# Reading a nanobody interface with FlbT, side chain by side chain

Target, the flagellar biosynthesis repressor FlbT from Pseudomonadota: MALKVELKPKERIIIGQVVIRNDEQRTRFFIEGDAPILREKDILTAATADSPAKKIYLALQLMYLAEDPMHQHELYFQLVRDFVNAAPSSLPHIHEINNRILSSELYKALKAAKKLIAYEAELIENATRA

Starting nanobody (VHH): EVQLVESGGGLVQAGGSLRLSCAASGFTVSSYDMGWYRQAPGKQRVVVASIFKDGGTMYSNSVKGRFTISRDNAKNTVYLQMNSLKPEDTAVYYCAKYGSARSLNPESRKIYWGQGTQVTVSS

Modelled complex:
Amino acid sequence: MALKVELKPKERIIIGQVVIRNDEQRTRFFIEGDAPILREKDILTAATADSPAKKIYLALQLMYLAEDPMHQHELYFQLVRDFVNAAPSSLPHIHEINNRILSSELYKALKAAKKLIAYEAELIENATRA
Amino acid sequence: EVQLVESGGGLVQAGGSLRLSCAASGFTVSSYDMGWYRQAPGKQRVVVASIFKDGGTMYSNSVKGRFTISRDNAKNTVYLQMNSLKPEDTAVYYCAKYGSARSLNPESRKIYWGQGTQVTVSS
Repeated sequence: MALKVELKPKERIIIGQVVIRNDEQRTRFFIEGDAPILREKDILTAATADSPAKKIYLALQLMYLAEDPMHQHELYFQLVRDFVNAAPSSLPHIHEINNRILSSELYKALKAAKKLIAYEAELIENATRA
Repeated sequence: EVQLVESGGGLVQAGGSLRLSCAASGFTVSSYDMGWYRQAPGKQRVVVASIFKDGGTMYSNSVKGRFTISRDNAKNTVYLQMNSLKPEDTAVYYCAKYGSARSLNPESRKIYWGQGTQVTVSS
């Protein structure tokens, strides 16, 4: 199976254990094999994970990429417990993420965690409304 | 060839305990995410517990606190300790070997199943 990828100028993509950074021109290629793949729009770093929900996403991202998986399981559950304690209404989002982890579907767990990030943004906006 | 052979099922009274075993061959259990699923009559097969290759464990809400998944790497075997059994736990229990959790390719995520072992909990 081949995955067709197009990268914009300067766009990054993680494939397996490496980061590919595109040069000044658009590039198209096919990826064959099995490896974790994250497009730049789906990559968080420690510097950009600046909210509790983004930290949850980052922990899942590291589990997905297999970087330090033992620490990421414990960290993930700690972050989730703290999040639910602070915002019990988030429990349906957390259940969806946890069901994907439980079924060994980490890429789909990341997609579900993006919904948690969006929900967090709604909570913050509502709390700051005058 | 990947093979998973479940054992340890049987009839037990509510409140009782059973320990299921899943003997694996053709692969090393510690190199893959492994799980236990169950299927009640007329229902879909659902996951109840998983043990990840890094050793982490996770449970469905219906069994959390009552069931414990574990593995013995020397015996290449995965276990499910089931305590405080209830009639709703009655099902065929299947051991599962997960594929690559990190692939976007559906064929690489294929799950391998054992033949199952019946657990019947009488009230």

The site on FlbT combines helical surface, including H73, F77, N98, I101 and L102, with loops around D34, E67 and S104 and the strand residues L3 and I37. The nanobody's CDR2 faces the target's H73 and I101, CDR1 meets target S104, and framework residue V47 rests on target L102. CDR3 stretches across to the target's Y64, D34 and N-terminus. Numbering is sequential along each chain and follows no antibody scheme.

All the structures here are computer models, and every effect on binding is predicted from them rather than measured. Each mutant is built on and compared with the baseline, meaning the best design up to that point.

## CDR2 and the contact with target D34

F52P replaces a CDR2 phenylalanine that lies against the target's H73 and I101. The substitution is predicted to weaken binding. The mutant has no reliable docked arrangement, so its contacts can't be read. Proline removes the aromatic surface and restricts the backbone, and either could be responsible. F52 stays.

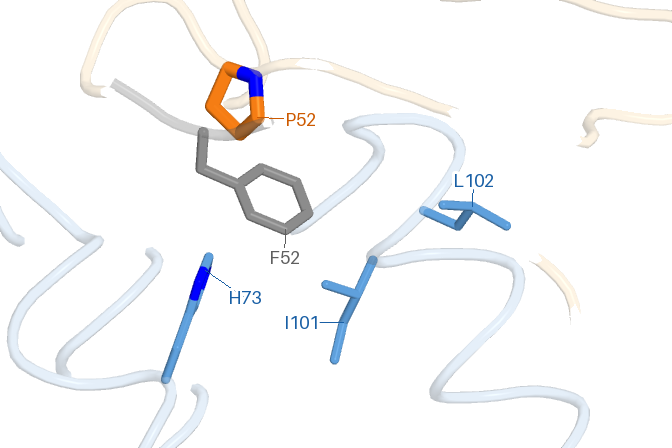
F52P beside target H73, I101 and L102, with the old side chain in gray, the new one in orange and target residues in blue. Each close-up shows one of several predicted models, with close polar atoms joined by dashes; some don't hold up in repeat predictions, and the text doesn't count them.

S108E changes a CDR3 serine that hydrogen-bonds to target D34. Evaluated for its effect on binding, it gets a strongly unfavorable prediction. Its placement on FlbT is uncertain, but the chemistry suggests a cause: a small hydrogen-bond donor becomes a longer, negatively charged side chain next to an aspartate. The serine is kept.

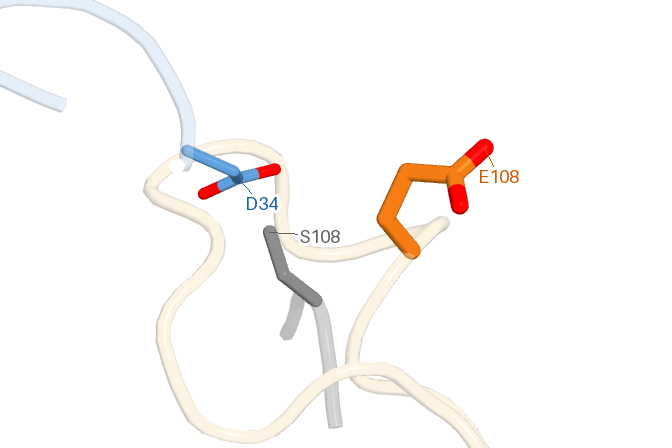
S108E overlaid on the baseline pose, with target D34.

M58T alters a CDR2 methionine nestled among the target's helical residues F77, N98, I101 and L102. The model output is severely impaired binding, and no trustworthy pose emerges. Threonine is shorter, more polar and branched close to the backbone, so it probably can't cover the surface that methionine reaches.

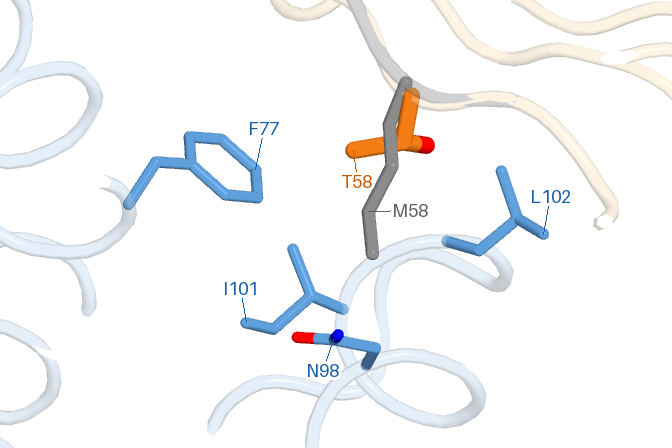
M58T overlaid on the baseline pose, with target F77, N98, I101 and L102.

M58F puts an aromatic ring in place of that methionine, facing the same helical patch. Predicted binding strength seems far lower than for the baseline, again without a dependable pose. Hydrophobicity alone is apparently not enough, and a rigid ring may fit poorly where a flexible chain can bend into place. M58 remains.

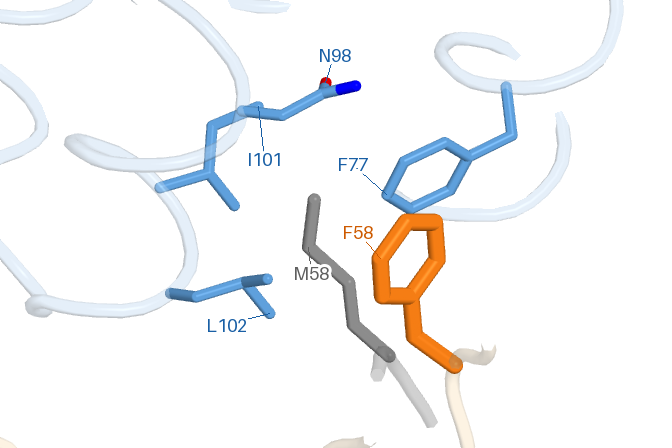
M58F with target F77, N98, I101 and L102.

## CDR3, from the target's helices to its strands

A101V enlarges a CDR3 alanine that touches target L106. In the prediction, this sharply weakens binding. The model can't place the mutant with confidence, so crowding is only an inference: if the loop runs close to the target here, valine's extra methyl groups may have nowhere to go. The alanine stays.

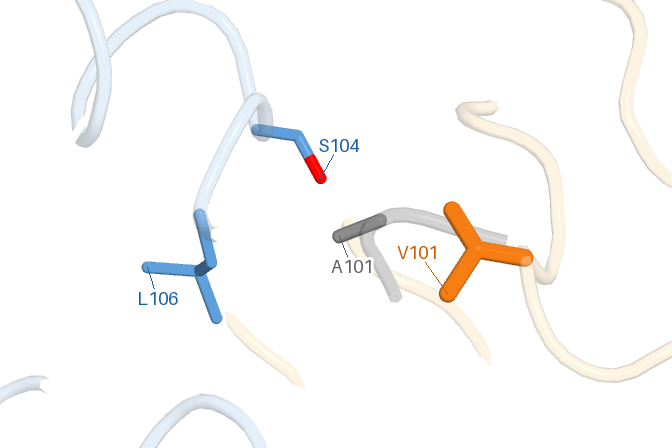
A101V overlaid on the baseline pose, with target S104 and L106.

Y98P replaces a CDR3 tyrosine that leans on target S103 and S104 and hydrogen-bonds to the backbone of target L102. The computed call on binding is strongly unfavorable, with no clear pose to inspect. Besides giving up most of the side chain, proline lacks a backbone NH and may distort the base of CDR3. The starting design is still the baseline.

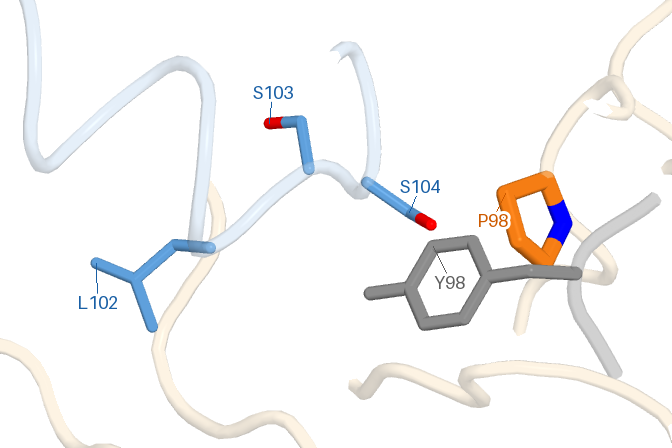
Y98P with target L102, S103 and S104.

L104Y changes a CDR3 leucine that only grazes target L3. Here the model reports improved binding. The tyrosine lies against the target's L3, I37 and Y107, and nanobody A101 gains a backbone-to-backbone hydrogen bond with target L106. Meanwhile, nanobody F52 loses contact with target I101, and nanobody Y98 loses its bond to the target L102 backbone. The larger ring probably fills hydrophobic space that leucine leaves open, outweighing those losses. L104Y joins the baseline.

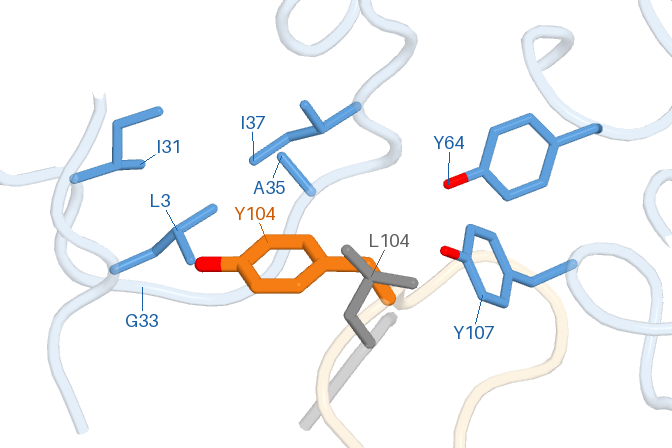
L104Y among target residues including L3, I37, Y64 and Y107.

## CDR2 against target F77 and M70

M58D puts an acid in place of the methionine that contacts target F77, N98, I101 and L102. Modelled binding strength looks far below that of the baseline, and the mutant finds no convincing pose. Aspartate is short, and burying its charge against a mostly nonpolar patch is likely to be costly. It is not carried forward.

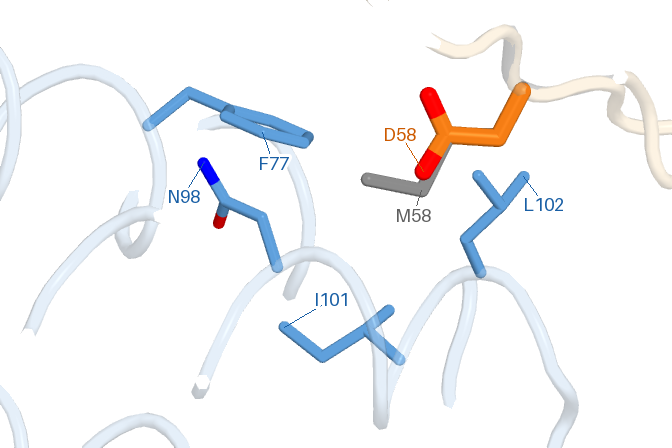
M58D overlaid on the baseline pose, with target F77, N98, I101 and L102.

G56P replaces a CDR2 glycine that just brushes target M70. It has essentially no effect on predicted binding. The proline touches target M70 and H71, and nanobody F52 reaches target S104. Nanobody D54 also gains contact with target D68 and a hydrogen bond to the target M70 backbone. These additions don't explain the flat result, a reminder that a busier interface need not be a better one. The baseline keeps glycine.

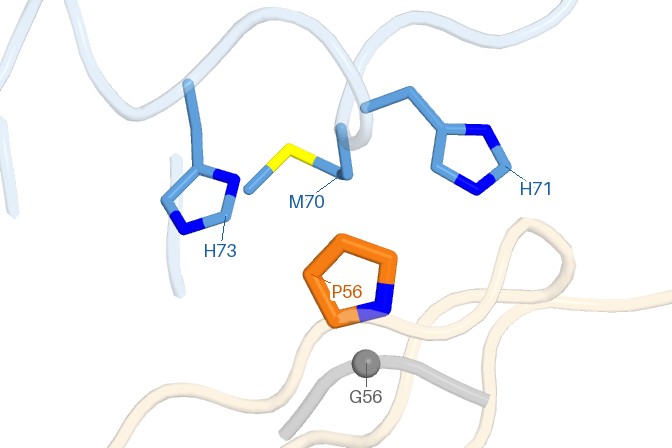
G56P with target M70, H71 and H73.

## CDR3 against target Y64 and S104

R102W replaces a CDR3 arginine that rests on target P36 and Y64 and hydrogen-bonds to the backbone of target Y64, L65 and A66. The predicted effect on binding is strongly unfavorable, and the bound arrangement is unresolved. Arginine's guanidinium group can donate to several backbone carbonyls at once, which a bulky indole is unlikely to reproduce.

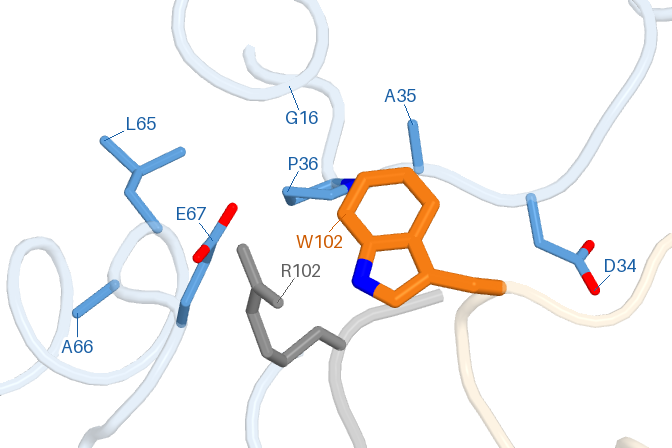
R102W overlaid on the baseline pose, with target residues including P36, L65, A66 and E67.

R102L swaps the same arginine, with its hydrogen bonds to the target backbone, for a compact aliphatic residue. The model returns greatly impaired binding and no reliable pose. Leucine's side chain can't donate hydrogen bonds at all. Since both a bulkier and a smaller replacement fare badly, losing arginine's reach and polar tip is a likelier cause than crowding. R102 is retained.

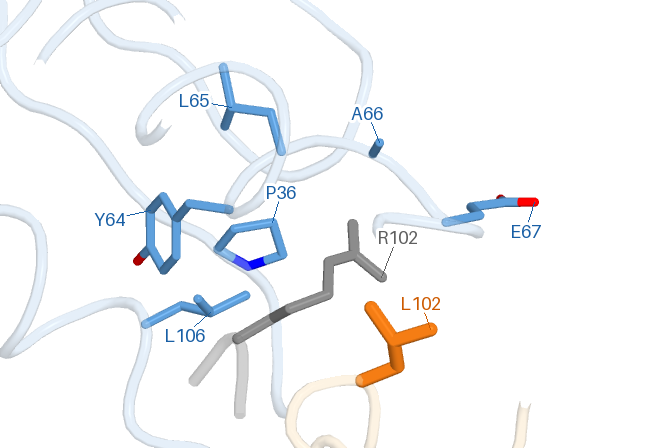
R102L overlaid on the baseline pose, with target residues including P36, Y64, L65 and A66.

Y98L trims the tyrosine at the base of CDR3, which in this baseline simply sits against target S103 and S104. Predicted binding strength seems higher than for the baseline. Leucine keeps those contacts, while the nanobody's framework Y37 gains a hydrogen bond to target S103 and its R102 gains contact with target E67. A smaller nonpolar side chain may let its neighbors settle closer, without the backbone constraint of proline. Y98L is carried forward alongside L104Y.

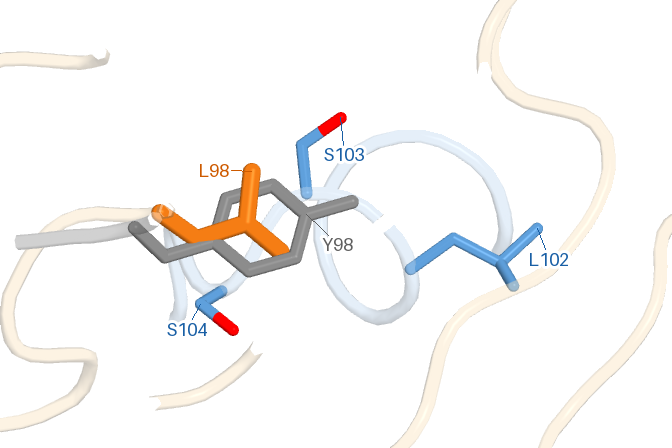
Y98L with target L102, S103 and S104.

## CDR2 across the helical patch and the target's E67 loop

M58Y substitutes tyrosine for the methionine lying across target F77, N98, I101 and L102. This weakens binding in the model. The tyrosine keeps target L102 and picks up H73, but lets go of F77, N98 and I101. Nanobody D54 loses its contact with target M70, though it also escapes the like charge of target D68. As with phenylalanine, the ring probably can't follow the contours of this patch, so methionine stays.

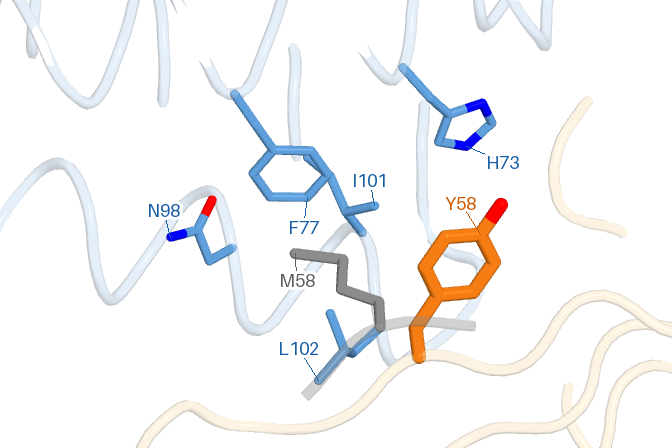
M58Y with target H73, F77, N98, I101 and L102.

D54Y changes that CDR2 aspartate, which in the baseline touches target M70 and lies near target D68. The computed verdict on binding is favorable. The tyrosine lies along the target's E67, D68 and P69 and hydrogen-bonds to the E67 backbone. Relief of charge repulsion and broader packing on the loop are both plausible reasons, and this mutant can't separate them. D54Y enters the baseline.

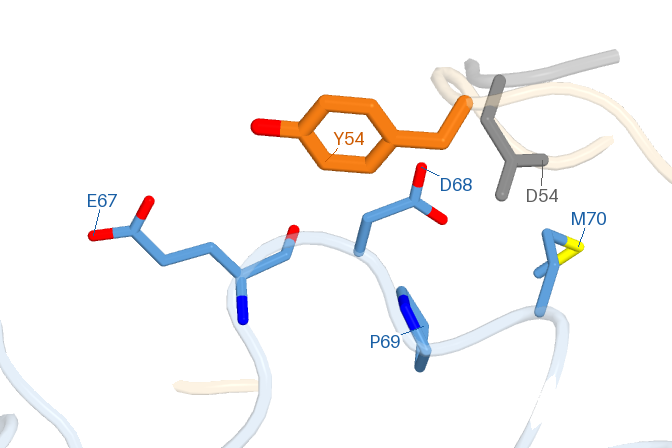
D54Y with target E67, D68, P69 and M70.

## CDR3 at the target's serines and N-terminus

L98R puts a long, charged side chain in place of the leucine touching target S103 and S104. The model output is impaired binding. Arginine still touches both serines and adds hydrogen bonds to target S104 and the target L102 backbone, while nanobody R102 gains contact with target Y64. However, nanobody Y37 loses its bond to target S103. That loss and the cost of partly burying a charge may outweigh the new bonds. Leucine is kept.

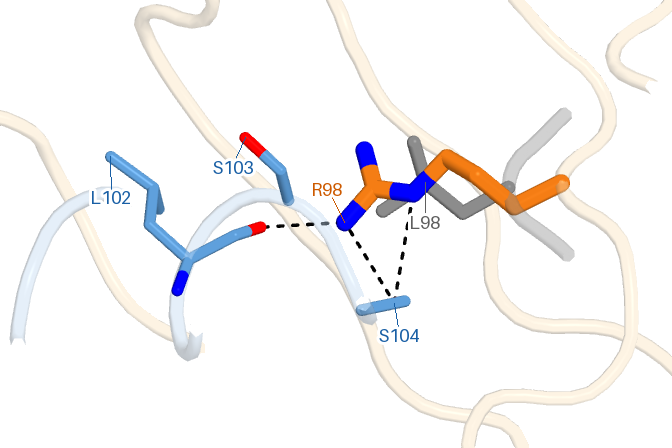
L98R with target L102, S103 and S104.

P106M replaces a CDR3 proline that contacts target M1. Computed binding strength seems about level with the baseline. The new methionine makes no consistent contact with FlbT, which suggests that touching the target's N-terminus contributes little. The baseline keeps proline.

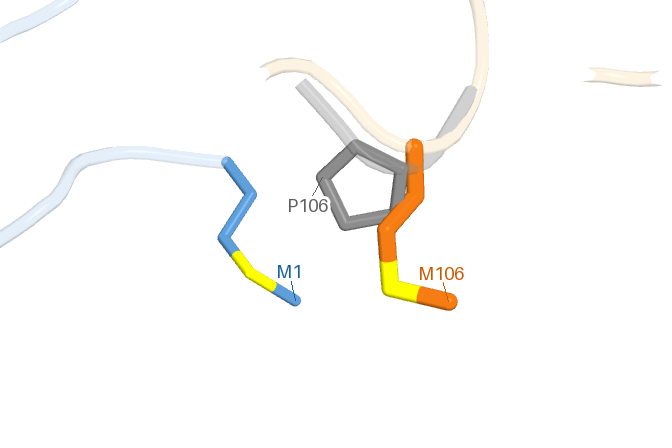
P106M with target M1.

## The whole interface

The best design in the series carries D54Y, Y98L and L104Y. It is predicted to bind far better than the starting nanobody, and its interface is modelled with confidence.

Its sequence: EVQLVESGGGLVQAGGSLRLSCAASGFTVSSYDMGWYRQAPGKQRVVVASIFKYGGTMYSNSVKGRFTISRDNAKNTVYLQMNSLKPEDTAVYYCAKLGSARSYNPESRKIYWGQGTQVTVSS

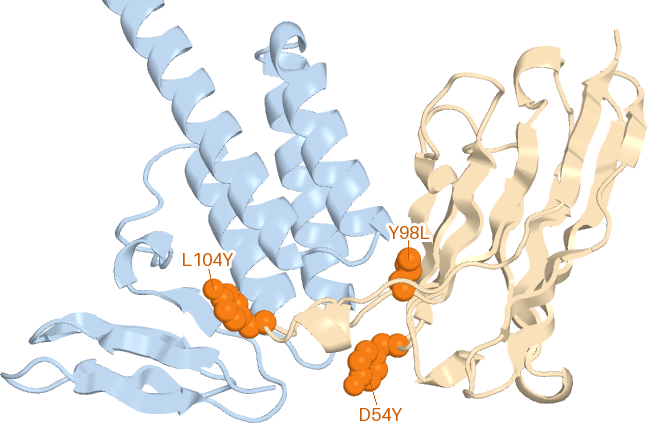
The whole final complex, with FlbT in pale blue, the nanobody in pale orange and the side chains that differ from the start as orange spheres.

So what does FlbT want from a binder? The predictions favor a flexible, unbranched methionine at nanobody position 58, lying over target F77, N98, I101 and L102, and an arginine at 102 to bond with the target backbone from Y64 to A66. They also favor a small residue at 101 against target L106, a serine at 108 to bond with target D34, and phenylalanine over proline at 52, beside target H73.

Around that core, the preferred side chains are a tyrosine at 104 to reach target L3 and I37, a tyrosine at 54 along the acidic loop, and a medium-sized nonpolar residue at 98. The nanobody's D33, Y37, S50, S103 and R109 also form hydrogen bonds to the target in the final model, though no mutant tests them. Positions 56 and 106 each tolerate the substitution tried.

The predictions argue against acidic side chains facing target D34, D68 or the helical patch. On the nanobody side, they disfavor rings or short polar residues at 58, extra bulk at 101, hydrophobic replacements at 102, proline at 52 or 98, and arginine at 98, even though it adds hydrogen bonds.